Student: The target is regulatory protein RecX from Saccharophagus degradans: MDYPSVKNAALGLLARREHSEYELRTKLKQKFPVDEELLNTLVGELVGLNYLSDERFAEMYVRVRQSKGFGRERVMRDLQEKGISSELASNCIEQIDTWLETATHVWQKKFGVPAEDYKSRMKQMQFLRYRGFTHQEAERVVAGCTFE

The starting design is a 65-residue minibinder: DEEEGTSEEDEAEVIRFAEMANSGPEDEEPLEKVIKALRRNKSLLKIVASENQRRAKILLELVNQ

Folding the sequences together gives this model.
């Protein structure tokens, strides 16, 4: 595969949605027999054109994952797996002020009733923690705290 | 003969593409239909540009291949 063919594939991916540098490299290596020199040159060009941006990817990713009911701790781990630095990921996550509202919505959809004993409370806590909400967020939701 | 129907279908396809790109990373919609629609009428690119100028520039490069 020559450089123009690989570049057109990358443009196709970016035209559909934002990608991280890591995600783009991974997808292109799966599709083409490319070496690191070609990928470094291509990624450098796309970043220089502002077609590829880890920051825009992270901002979009946080919004989409939150809308699907995932909590901040899960999103942090997922972003790091996509090659996003801890600092950038934290900045994007901290721009959101509705994480507790998301936790409340997820809780209502899954349970919808207060826990009446310790066992039920732990099950509800474990579920919200698995979704990636913090201990404090999960505790507030399970204890019956709600937003107005 | 079918130009008007095709033009309306092309516009609808470009609108759907522009709206779906704002939904996030999990949407891997096929690009082929959009590129074909834009090759038939490049002025439809303004629909994408009104939502995302950068994305429109990328599409234009693909269309001109």
């Amino acid at each position: 595969m020559d450089y123009p063919s690989v570049k057109n594939a990358a443009l196709g991916l970016l035209a559909r949605r934002e990608h991280s540098e890591y995600e783009l490299r991974t997808k292109l290596k799966q599709k083409f027999p490319v070496d690191e020199e070609l990928l470094n040159t291509l990624v450098g060009e796309l970043v220089g054109l502002n077609y590829l941006s880890d920051e825009r990817f992270a901002e979009m990713y946080v919004r989409v994952r939150q809308s699907k009911g995932f909590g901040r701790e899960r999103v942090m781990r997922d972003l790091q797996e996509k090659g996003i630095s801890s600092e950038l990921a934290s900045n994007c996550i901290e721009q959101i002020d509705t994480w507790l509202e998301t936790a409340t919505h997820v809780w209502q959809k899954k349970f919808g009733v207060p826990a009446e004993d310790y066992k039920s409370r732990m099950k509800q806590m474990q579920f919200l923690r698995y979704r990636g909400f913090t201990h404090q967020e999960a505790e507030r939701v399970v204890a019956g705290c709600t937003f107005e | 003969d079918e130009e008007e129907g095709t033009s309306e279908e092309d516009e609808a396809e470009v609108i759907r593409f522009a709206e779906m790109a704002n939904s996030g990373p999990e949407d891997e919609e096929p690009l082929e239909k959009v590129i074909k629609a834009l090759r038939r009428n490049k002025s439809l690119l303004k629909i994408v540009a009104s939502e995302n100028q950068r994305r429109a520039k990328i599409l234009l490069e693909l269309v001109n291949q």

Where do they meet?

Tutor: The binder's fourth helix lies against target Asn8, Leu11, Leu14, Ala15 and Tyr51, while the loop between its first two helices meets target Arg16 and Arg17. All structures and binding outcomes here are predicted, not measured.

Student: Up, down, or flat: binding after E19Q, N22G, P25G and E26V?

Tutor: Up, by prediction. Binder Pro25 gives up its hydrogen bond to target Arg17 and its packing around Met60 and Val64, but the loop's new Val26 rests against target Arg16 and bonds to it backbone to backbone. Binder Glu61 also gains a salt bridge to target Lys7, while binder positions 19 and 22 make no lasting contact. No single substitution can take the credit. This mutant becomes the template.

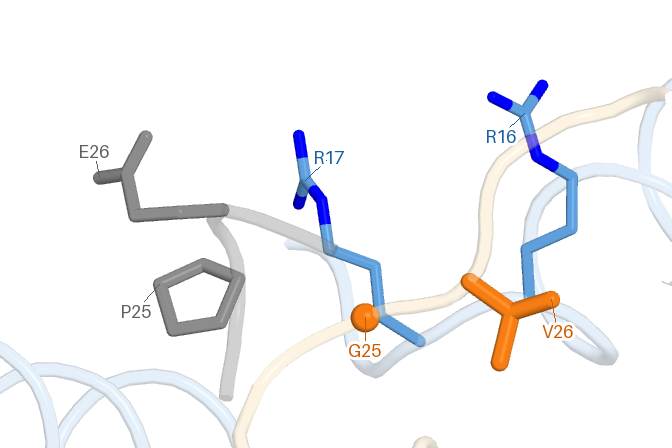
P25G and E26V near target Arg16 and Arg17, with the old binder overlaid on the new pose, old side chains gray, new ones orange and target residues blue. Dashes in these pictures mark polar contacts in a single prediction; the description keeps to bonds found in a majority of the models.

Student: Tell me whether the L31W, K57T mutant gains or loses affinity.

Tutor: It loses predicted affinity, so the template stays. In the second helix, Trp31 keeps leucine's contacts with target Gly12 and Arg16 and adds Ala15; in the fourth, Thr57 still touches target Tyr51. These contacts don't explain the loss.

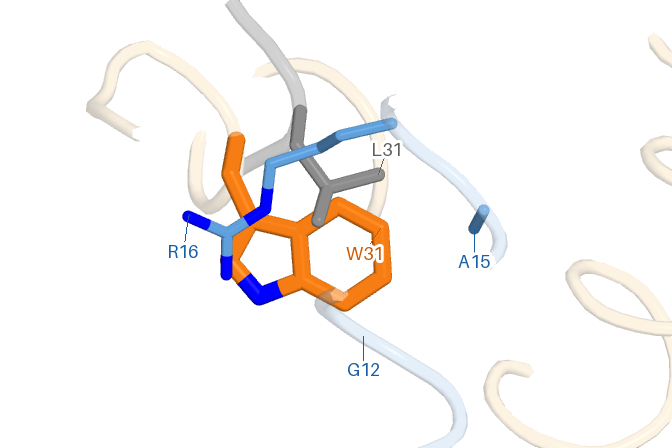
L31W beside target Gly12, Ala15 and Arg16.

Student: Is S23V with D27G predicted to strengthen or weaken binding?

Tutor: To strengthen it, and this becomes the template. Before and after, binder loop positions 23 and 27 only graze target Val64 and Arg16, respectively. Contacts offer no explanation, though glycine may let the loop bend more comfortably.

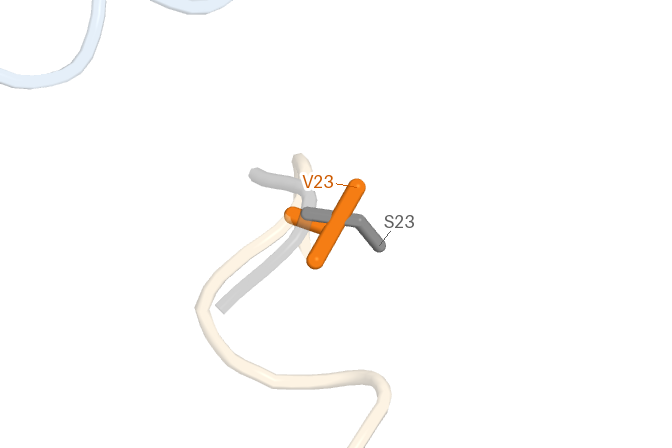
S23V, with no target residue near enough to draw.

Student: Does G24E with Q65N tend to improve or spoil binding?

Tutor: It spoils predicted binding badly. Binder Gly24 skims target Arg17, and the terminal Gln65 hydrogen-bonds to target Asn8. The mutant cannot be placed reliably, so I cannot tell which change matters.

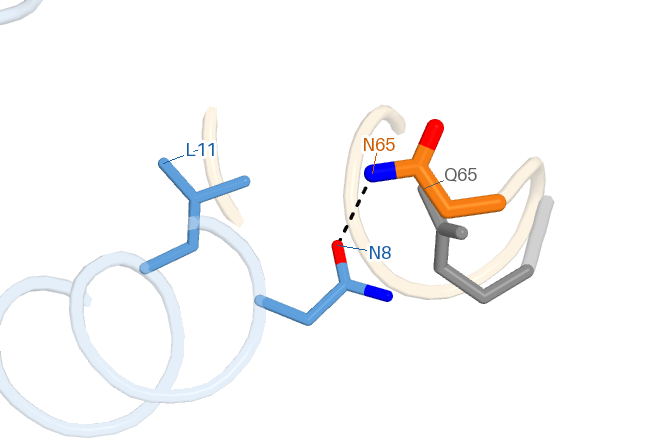
Q65N near target Asn8 and Leu11.

Student: Is the G22Y, G24T, E28W, L62S mutant worth synthesizing for tighter binding?

Tutor: No, it is expected to bind far worse and has no dependable pose. Two loop glycines go, a bulky ring enters the second helix, and Leu62, which lies against target Asn8, Leu11 and Gly12, becomes small and polar. Any of these could contribute.

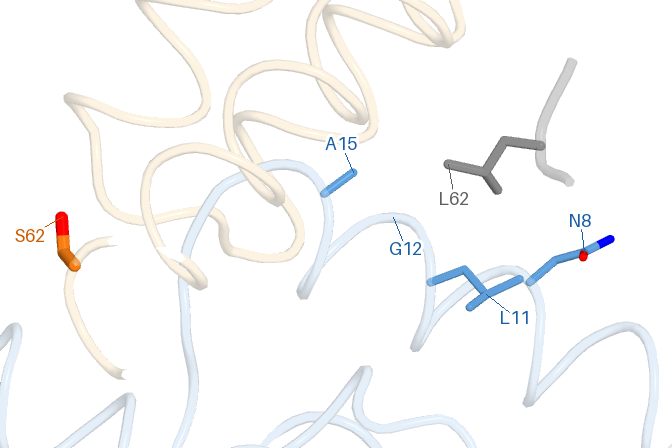
L62S overlaid on the earlier pose, with target Asn8, Leu11, Gly12 and Ala15.

Student: Say whether E13L with G27S hurts or helps.

Tutor: It hurts in the prediction. Binder position 13 stays out of contact. The backbones of binder Ser27 and Glu29 now bond to target Arg16, but Val26 loses its bonds there and Leu31 its packing, apparently a poor trade.

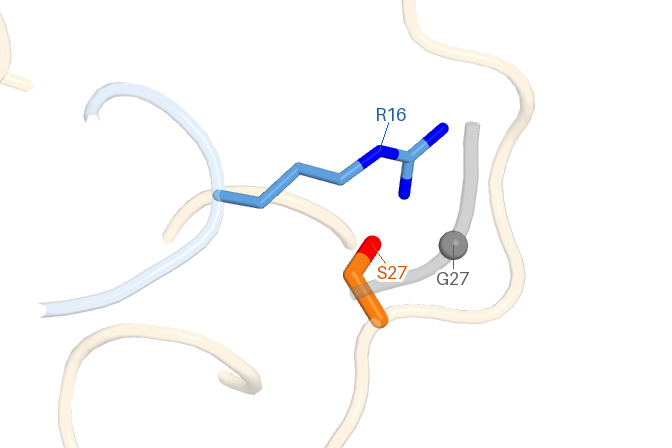
G27S beside target Arg16, with the old binder overlaid on the new pose.

Student: Up, down, or flat after N41D and Q65N?

Tutor: Flat, as computed, so the template stays. Binder loop position 41 is off the interface, and the shorter Asn65 lets go of target Asn8. That bond looks dispensable, which points to G24E in the earlier pairing with Q65N.

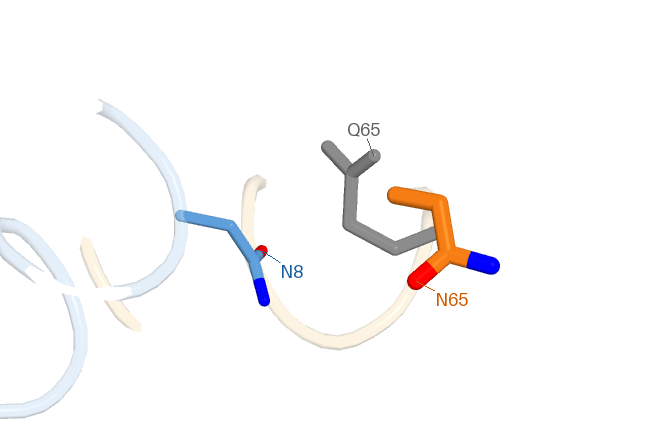
Q65N and target Asn8.

Student: Does the F17S, G22N, G27V, L59I mutant gain or lose affinity?

Tutor: It loses a great deal of predicted affinity. These positions have little or no target contact before or after, yet the binder shifts. Its Val26 loses the bonds to target Arg16, and its Glu61 the bridge to Lys7. New salt bridges from binder Glu28 to target Arg17 and Lys27 apparently cannot compensate.

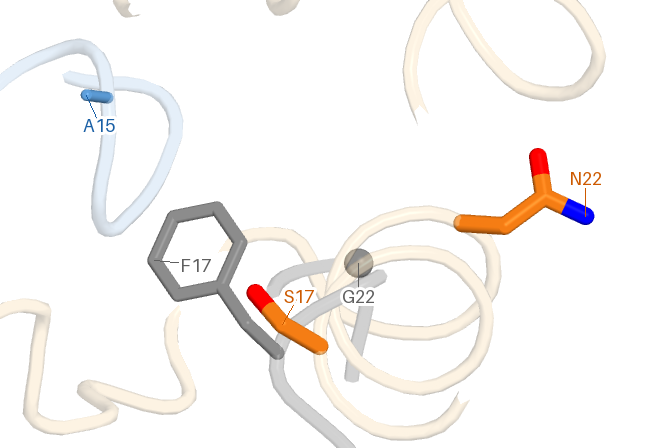
G22N and F17S, with target Ala15.

Student: Are G24Q and G27H predicted to strengthen or weaken binding?

Tutor: To weaken it sharply, leaving no trustworthy pose. The two glycines only brush target Arg17 and Arg16, so their value may lie in allowing backbone shapes that larger residues resist.

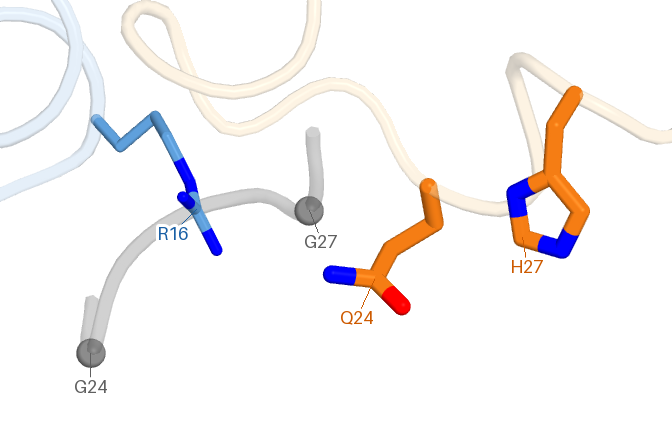
G24Q and G27H overlaid on the earlier pose, near target Arg16.

Student: Do E28N, R55S, K57Q and I58Y tend to improve or spoil binding?

Tutor: They spoil modelled binding severely. Binder Ile58 sits among target Leu11, Leu14, Ala15 and Tyr51. Tyr58 keeps those neighbours and, like Gln57, adds a hydrogen bond to target Tyr51, while Ser55 retains the bond to target Ala15. But the pose moves, breaking binder Val26's bonds to Arg16 and binder Arg54's salt bridge to target Glu18. Perhaps the larger ring fits only by displacing the binder.

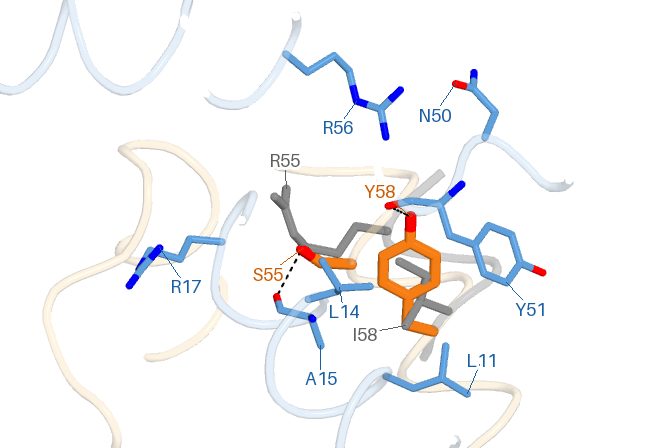
I58Y and R55S among target residues including Leu11, Leu14, Ala15 and Tyr51.

Student: For tighter binding, is the E28D, L59Q, E61Q, Q65L mutant worth making?

Tutor: No, it is predicted to bind much worse, with no reliable placement. Binder Glu61 pairs with target Lys7, touches Leu11 and hydrogen-bonds to Tyr51. Removing its charge is a plausible cause, though the other substitutions could matter too.

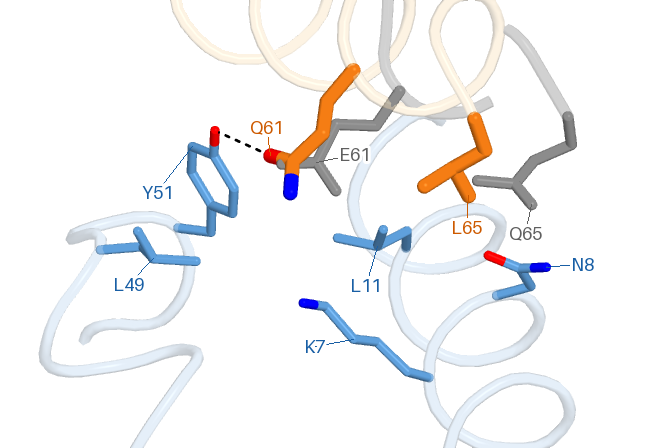
E61Q and Q65L near target Lys7, Asn8, Leu11, Leu49 and Tyr51.

Student: Say whether G24D with V26Q hurts or helps.

Tutor: It hurts predicted binding. Binder Val26's hold on target Arg16 gives way to a glancing contact between Gln26 and target Arg17, and Asp24 merely grazes target Val64 and Lys68. Branched valine may help set the backbone for bonding, but losing the glycine could also disturb it.

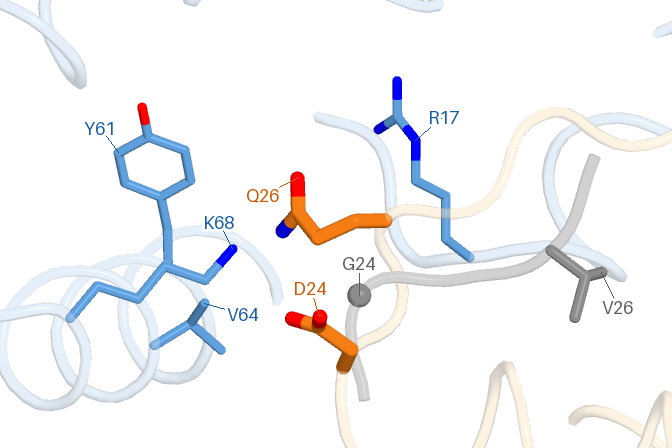
V26Q and G24D near target Arg17, Tyr61, Val64 and Lys68, with the old binder overlaid on the new pose.

Student: Up, down, or flat with A21M and V23I?

Tutor: Far down, by prediction, with no credible pose. Binder Ala21, in the first helix, has no lasting target contact, and Val23 hardly reaches target Val64. Larger side chains might crowd the loop, but the contacts don't settle it.

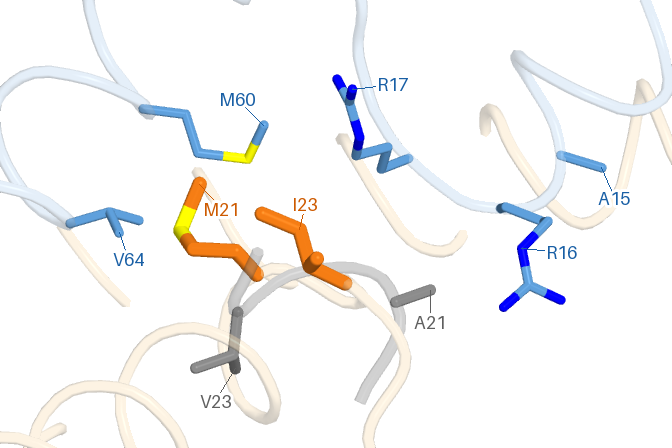
V23I and A21M near target Ala15, Arg16, Arg17, Met60 and Val64.

Student: Tell me whether L31Q with R55H gains or loses affinity.

Tutor: It loses heavily in computed affinity, and its placement is uncertain. Binder Leu31 rests on target Gly12 and Arg16, and binder Arg55 bonds to the backbone of target Ala15. Polar glutamine may pack less well, or the rigid histidine ring may miss that bond.

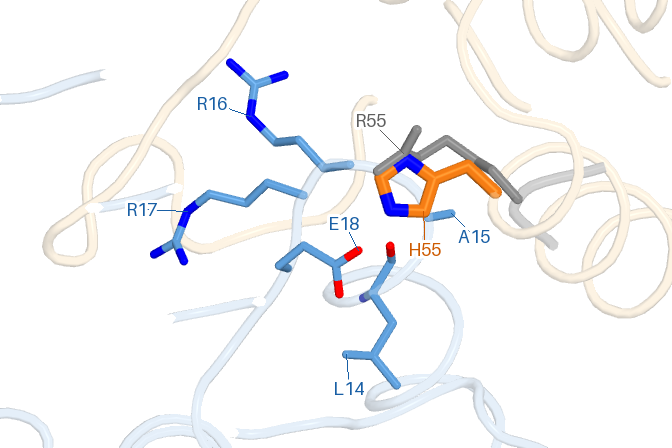
R55H beside target Leu14, Ala15, Arg16, Arg17 and Glu18.

Student: Is E28L with R54Y predicted to strengthen or weaken binding?

Tutor: Neither; predicted binding is about the same, and the template stays. Binder Arg54 pairs with target Glu18 but sits near the like-charged Arg56. Tyr54 gives up both the attraction and the repulsion and hydrogen-bonds to target Asn50, while Leu28 settles against target Arg16. Gains and losses may cancel.

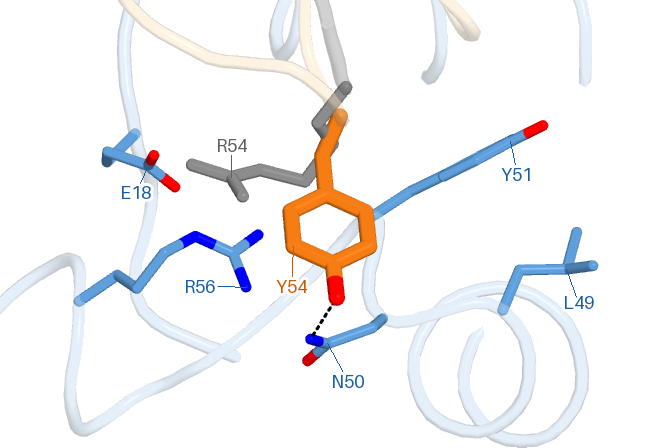
R54Y among target Glu18, Leu49, Asn50, Tyr51 and Arg56.

Student: Do E61I and L62M tend to improve or spoil binding?

Tutor: They spoil predicted binding greatly. Binder Ile61 still touches target Leu11 and Tyr51 but cannot make glutamate's salt bridge or hydrogen bond. Met62 keeps target Leu11 and Gly12 but loses Asn8, and binder Val26's bonds to Arg16 vanish too. Nonpolar contact alone seems insufficient here.

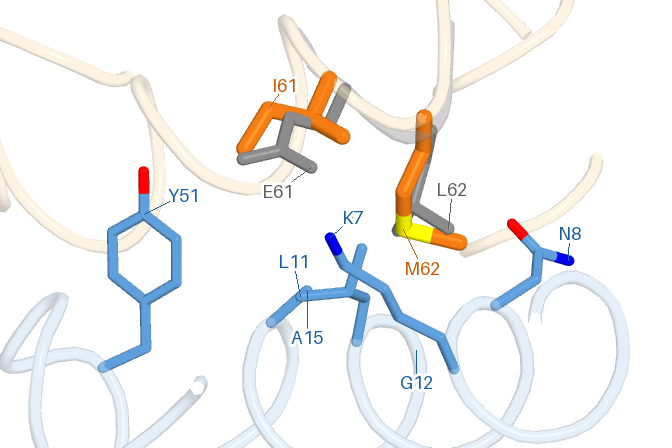
L62M and E61I with target Lys7, Asn8, Leu11, Gly12, Ala15 and Tyr51.

Student: Which design is best overall?

Tutor: The predictions favor the template carrying E19Q, N22G, S23V, P25G, E26V and D27G, whose modelled interface is confident: DEEEGTSEEDEAEVIRFAQMAGVGGVGEEPLEKVIKALRRNKSLLKIVASENQRRAKILLELVNQ

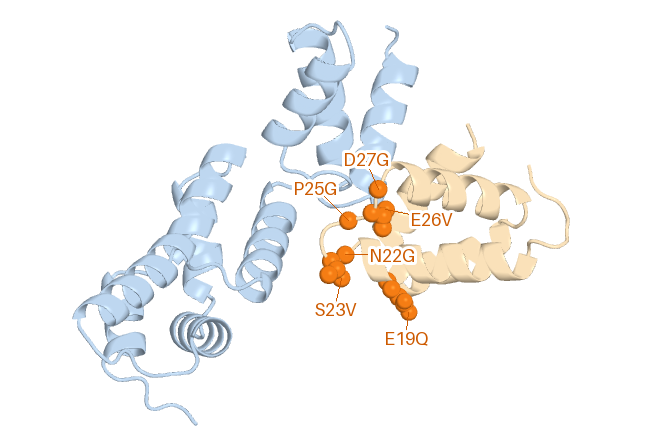
The final complex, with the target pale blue, the binder pale orange and side chains that differ from the start as orange spheres.

Student: What does this target want from a binder?

Tutor: The predictions favor medium-sized nonpolar side chains, binder Leu31, Ile58 and Leu62, over the patch around target Leu11, Gly12 and Ala15. Beside them, they favor an acidic Glu61 reaching target Lys7 and Tyr51, and Arg55 bonding to the target backbone. In the loop, they favor Val26 holding target Arg16, with glycines nearby; every mutant that keeps a pose but loses those bonds fares worse. Binder positions 28, 54 and 65 appear more forgiving.

They argue against enlarging the binder's loop glycines, neutralizing Glu61, or putting bulky rings or polar groups in the nonpolar patch. Because the substitutions come in groups, each preference remains an inference.